The target is riboflavin synthase from the Bacteroidota/Chlorobiota group.

Target sequence: MFTGIVETTGKVISKTKEGSGIRLSVQPNASGYLKSMKVGDSMAINGACMTLTSKNAKSFTFDTMAESLKKTNLGLLNSGSLVNLERAMSAGSRFDGHFVQGHVDTTGTITKINKLEGSWEIFVEFPKSLADSIIYVGSISIDGISLTVAEILKSKKANAQIKVAIIPHTLKVTKLGKAKPGDVVNIEFDMIGKYIKRILENNKPK

Starting binder sequence: SMRELKRVIVRNHAEIIRLLEQALRSSDKKKYVRRVLRVLERLLSEIDAIYRRYGSEYAVQRYRVNTSGYRVALNAYNAL

Structure prediction before any mutation:
């Protein structure tokens, strides 16, 4: 289970073919980050839940299957790529339900970045059919970072566009501080926002 | 602490999702919306307590804004 509060970044060390998928090796930026983890534990990598297949003091590996490669930006990673990391919370929950499940819904593309005094605004496009999962000031996970939807913009053709505001702390501790237009990001929608939107829409016939 | 914030978020959001699912299936949607509003108030209170106790502005600001936004939307619905 994940919260969308990124703990540190990591750097991809290597990428190798593993059957029909790939194996990635990652070195976390925070020292001692892996001490509390064991092989078989879960970690969110750019918001995608992955299982550790090996680790040492400095790095860990995980395998990505064809489905994850299709639905996430993990297949685009190369040696030197920066990733966001969050360790899974302990499995003491009475449900397997997840606020941020680490199940990426789609990828989106950063189309614009406004660097303002004291904050950044990042514009993200994603498939228009998924826009019904978003509410103004609701939450959205972008590369495993839970963020507030600051604006929902008019659609262009097949894509919806949103604006998210990024505070300085988030820029320092995540990969977003190095983001550029054209970057592909993992998106997971907030179920609370989705359900609220559906309730509000029940007051109006289609 | 970050761990305490994460635990509070997970617990309250699971309850909110469950109640919203019940609202969508119910002919008395406002009953469940009022329950969600009570959970949102509790969540805000718990987040504020963490903020005051630990002084961490980074970890709580976003969740305060999101939670308040959900409350505003549901209060408007409940008033209809």

Every structure and binding outcome here is predicted from a modelled interface, not measured.

Problem: In the starting binder, Y70 on helix 3 touches target G138, I192 and I196 and hydrogen bonds to D190 and the S139 backbone. What does the replacement Y70I do?

Solution: It is predicted to diminish binding, so the start remains the running best. Isoleucine keeps only the contact with target I192, probably because it has neither tyrosine's reach nor its hydroxyl.

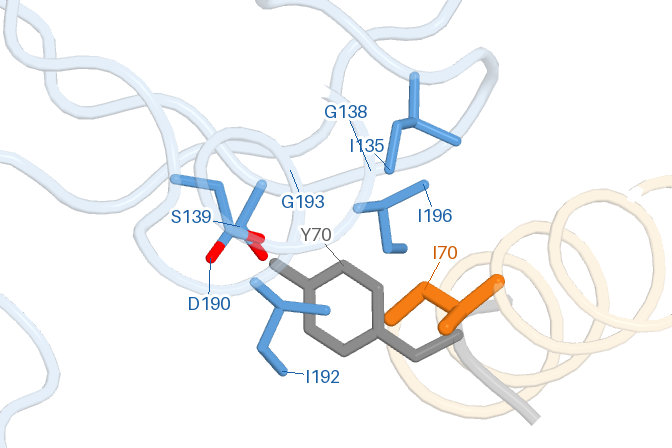
Y70I near target S139, D190 and I192, with the old side chain gray, the new one orange and target residues blue. The close-ups each come from a single predicted structure, whose polar contacts are dashed; the discussion ignores those that don't recur across predictions.

Problem: Binder L20 on helix 1 rests against target I192, Y195 and I196. How does L20V fare?

Solution: The variant is far less likely to bind, by the model, and is dropped. It cannot be placed reliably on the target, so its contacts are unknown. Valine may be too short for this hydrophobic patch, and it favors helices less than leucine does.

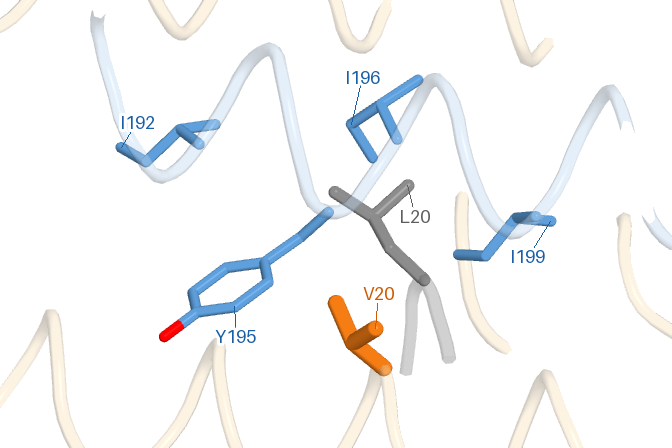
L20V with target I192, Y195 and I196.

Problem: Binder H13 on helix 1 lies against target F99 and I192. What follows from H13L?

Solution: It is predicted to boost binding greatly and joins the running best. The leucine only grazes target I192, but the pose shifts: binder K6 and I9 gain contacts with target T3, and binder V10 with target M89, while some other contacts lapse. Removing a polar ring from hydrophobic surroundings may let the helix settle differently.

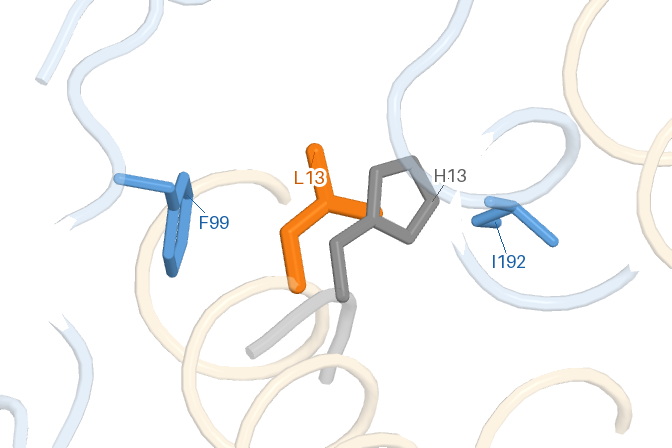
H13L beside target F99 and I192.

Problem: With H13L in place, binder A23 on helix 1 touches target I199. Does A23S change anything?

Solution: Predicted binding is about the same, and alanine stays. Serine meets target I199 too, suggesting that either small side chain fits.

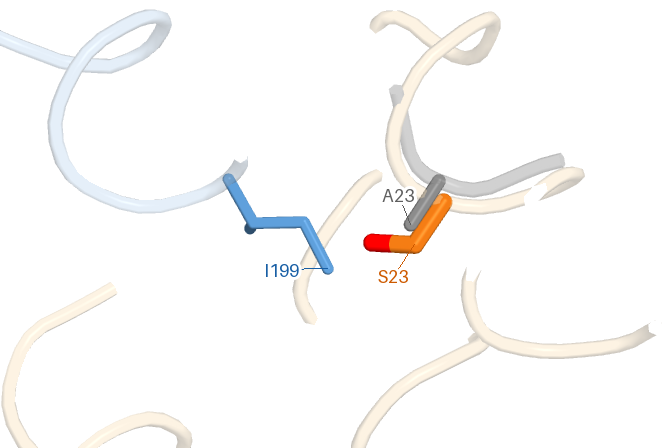
A23S next to target I199.

Problem: Binder Q61 on helix 3 hydrogen bonds to target T170 and the S146 backbone. What happens with Q61Y?

Solution: The result is expected to be a weaker binder and is set aside. Tyrosine contacts target I5 and makes neither hydrogen bond, so glutamine's amide seems better matched to this polar spot.

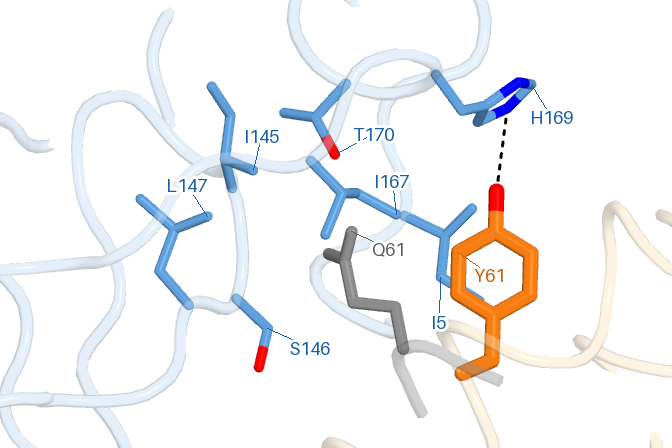
Q61Y among target I5, S146 and T170.

Problem: Binder G69 on helix 3 only brushes target I192. What is the effect of G69R?

Solution: The model makes this variant less likely to bind, so glycine remains. Arginine hydrogen bonds to the target Y136 backbone and touches V137 and T148. However, the pose shifts and helix 1 trades several contacts, which may offset the local gain.

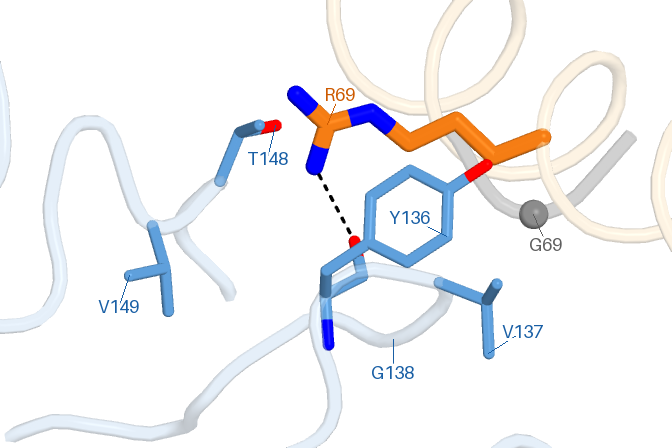
G69R near target Y136, V137 and T148.

Problem: Binder K29 on helix 2 lies along target I199, N202 and N203. How does K29V compare?

Solution: This round is predicted to diminish binding, and lysine stays. Valine scarcely reaches target I199 and N203, so lysine's length probably matters here.

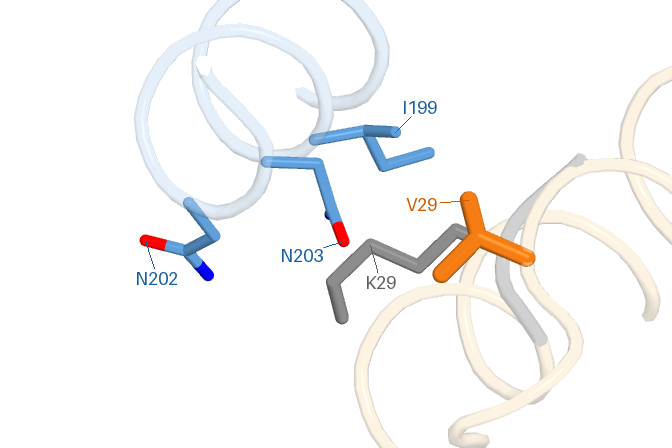
K29V with target I199, N202 and N203.

Problem: In the running best, binder R62 on helix 3 hydrogen bonds to the backbone of target T3. What does R62M do?

Solution: The design is expected to be a stronger binder, making H13L/R62M the running best. Methionine settles against target I5. Elsewhere, binder L13 gains target M1, and binder E21 gains target G97 and a hydrogen bond to the H98 backbone. A flexible nonpolar chain plausibly suits target I5, though the distant gains may also contribute.

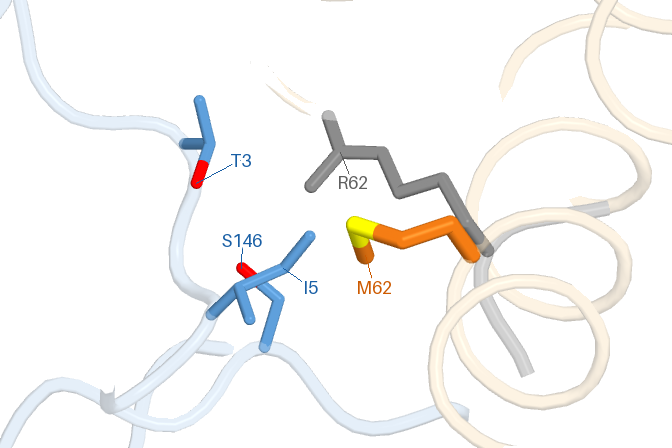
R62M beside target T3, I5 and S146.

Problem: Binder E21 on helix 1 now touches target G97, H98 and Y195, hydrogen bonding to the latter two. What comes of E21D?

Solution: Modelled binding is essentially unchanged, and glutamate is retained. Aspartate makes fewer contacts but still hydrogen bonds to target Y195 and the H98 backbone, which may be enough.

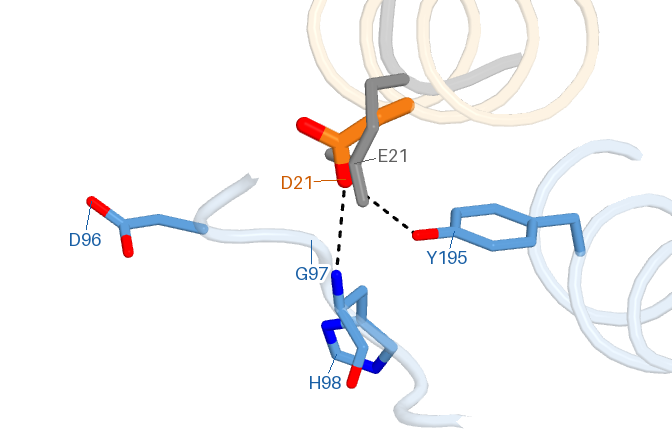
E21D near target G97, H98 and Y195.

Problem: Binder I17 on helix 1 sits against target F95, M191 and Y195. How does I17W fare?

Solution: Binding is predicted to diminish, so isoleucine stays. Tryptophan touches target H98, F99, M191 and Y195 and hydrogen bonds to Y195, but binder L13 and E21 lose their recently gained contacts. The large ring may be displacing its neighbors.

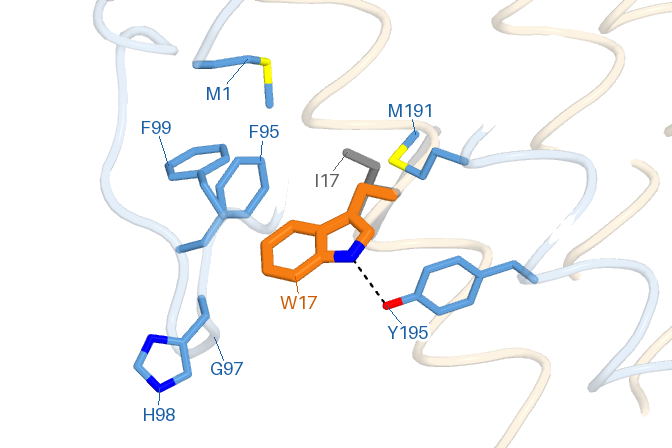
I17W among target F95, H98, F99, M191 and Y195.

Problem: Binder S68 on helix 3 contacts target G138. What is the effect of S68A?

Solution: The prediction holds about level, leaving the running best as it is. Alanine keeps the contact with target G138, so the hydroxyl appears dispensable.

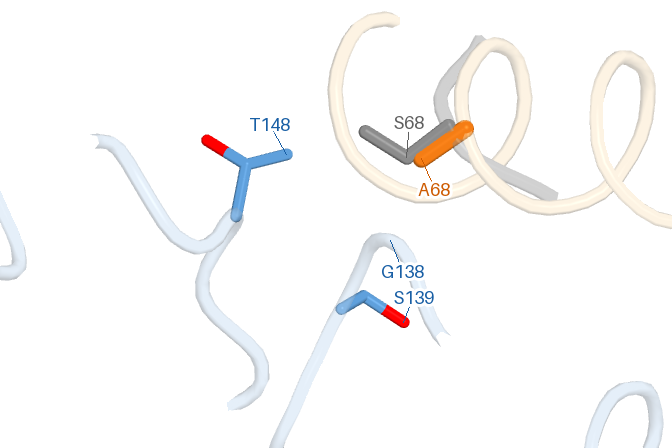
S68A with target G138, S139 and T148.

Problem: Binder K6 on helix 1 forms salt bridges with target E7 and E86, hydrogen bonds to T3 and the I5 backbone, and touches M89. What happens with K6S?

Solution: A weaker binder is expected, and lysine is kept. Serine retains only target M89, presumably because a short, neutral side chain cannot reach or pair with the acidic residues.

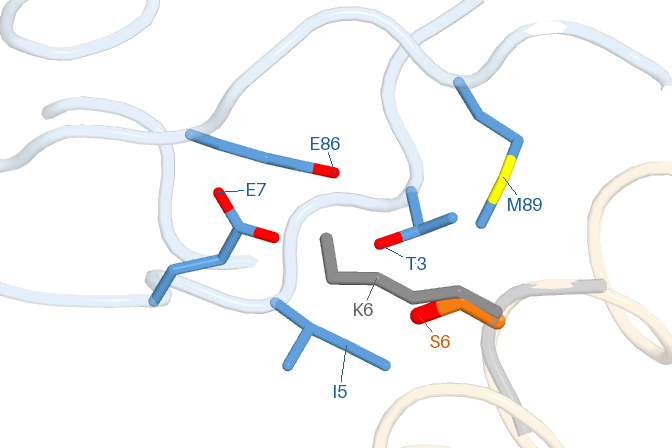
K6S near target T3, E7, E86 and M89.

Problem: Binder A76 on helix 3 meets target I196 and L200. What does A76L bring?

Solution: By the model, this design is much less likely to bind, and it is discarded. Leucine adds target I199, yet binder L13, I17 and E21 each lose a contact. Extra bulk may wedge the binder out of its preferred fit.

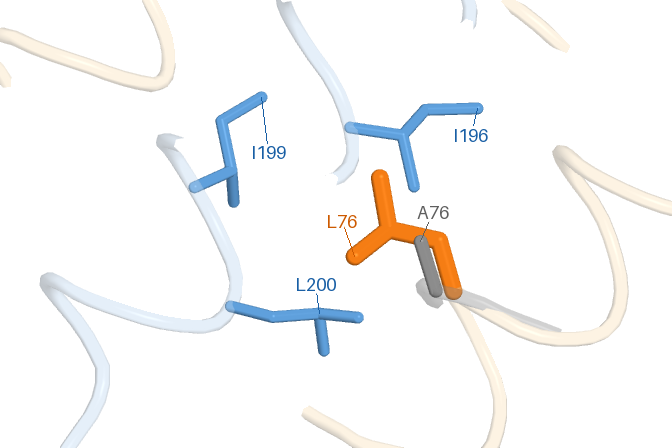
A76L beside target I196, I199 and L200.

Problem: Binder Q61 still hydrogen bonds to target T170 and the S146 backbone. How does Q61F compare?

Solution: The replacement is predicted to diminish binding sharply, so glutamine stays. Phenylalanine lies against target S146, L147 and T148 without either hydrogen bond. Both aromatic replacements lose these bonds, which points to a preference for the amide.

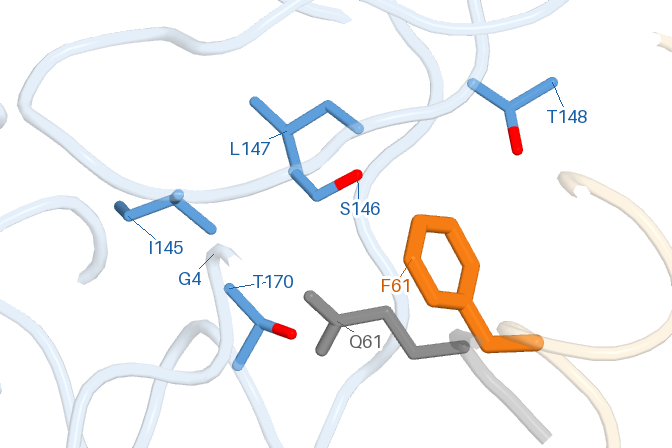
Q61F among target S146, L147, T148 and T170.

Problem: Binder L40 on helix 2 makes only glancing contact with target I192. What follows from L40K?

Solution: The variant is expected to be a far weaker binder and is dropped. Lysine's contact with target I192 is equally marginal, so direct contacts explain little. Its charge may disturb the binder's own hydrophobic core.

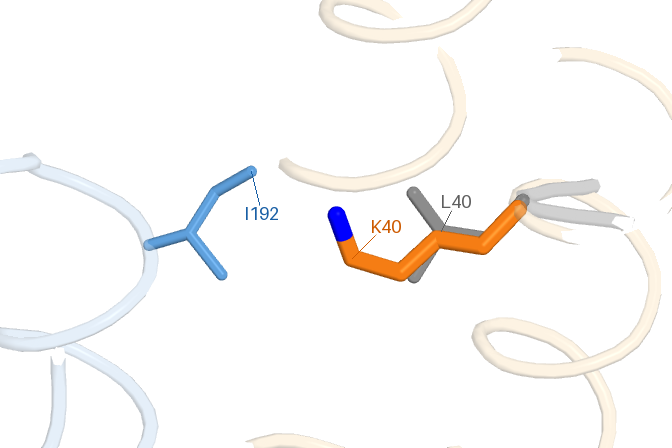
L40K with target I192.

Problem: Binder L24 on helix 1 nestles among target H98, Y195, R198 and I199. What does L24R do?

Solution: Binding becomes far less likely, by the model, and leucine remains. Arginine gives up that packing and lands near target R198, while binder E21 loses its hydrogen bonds to target H98. Charge repulsion probably compounds the lost hydrophobic contact.

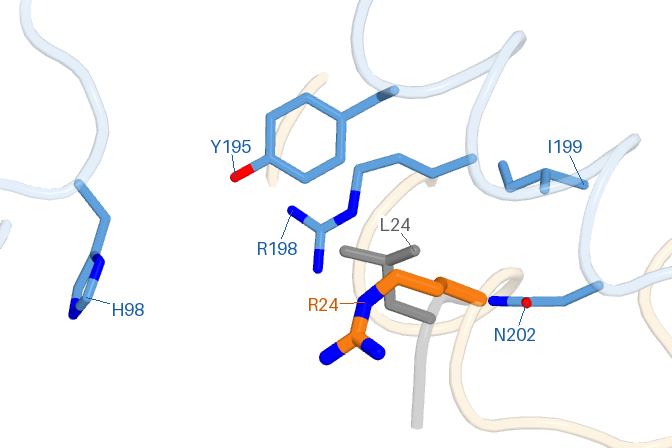
L24R near target H98, Y195, R198 and I199.

Problem: Binder A73 on helix 3 lightly touches target I196. How does A73K fare?

Solution: It is predicted to diminish binding greatly and is not kept. Lysine only skims target Y136, I196 and L200, the pose shifts, and binder M2, K6 and V10 each lose a contact. A long, charged chain probably fits poorly against this nonpolar surface.

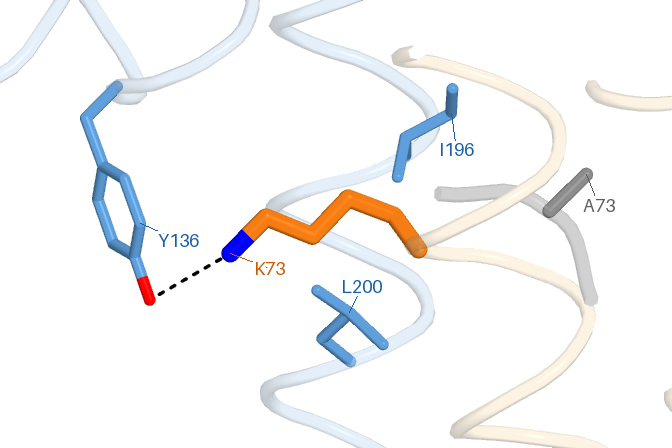
A73K with target Y136, I196 and L200, the old binder laid onto the new pose.

The best design overall is H13L/R62M, which is expected to be a much stronger binder than the start and has a confidently predicted interface.

Final sequence: SMRELKRVIVRNLAEIIRLLEQALRSSDKKKYVRRVLRVLERLLSEIDAIYRRYGSEYAVQMYRVNTSGYRVALNAYNAL

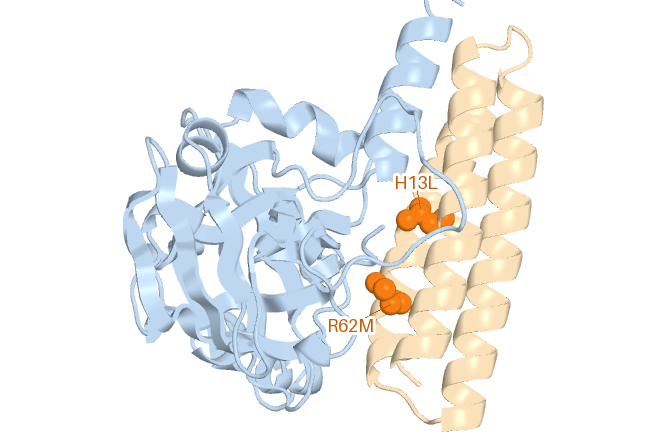
The whole final complex, with the target pale blue, the binder pale orange and the H13L/R62M side chains as orange spheres.

The predictions favor a closely fitted hydrophobic face against the target helix running from M191 to L200. On the binder, this means isoleucine at 17, leucine at 20 and 24, and small alanines at 73 and 76. Binder L13 and M62 extend the nonpolar surface to target M1 and I5.

Around that face, the model favors specific polar partners: binder K6 for target E7 and E86, binder Q61 for target S146 and T170, and the long binder K29 beside target N202 and N203. Either acidic side chain at binder position 21 serves target H98 and Y195, and binder positions 23 and 68 accept alanine or serine. Tyrosine is preferred to isoleucine at binder position 70 in the starting pose, though it is not among the final contacts.

The predictions argue against shortening binder K6, L20 or K29, adding bulk at 17, 61, 69 or 76, and placing positive charge at 24, 40 or 73. Extra contacts at one position often come with losses elsewhere, so the favored side chain is the one that suits the fit of the whole interface.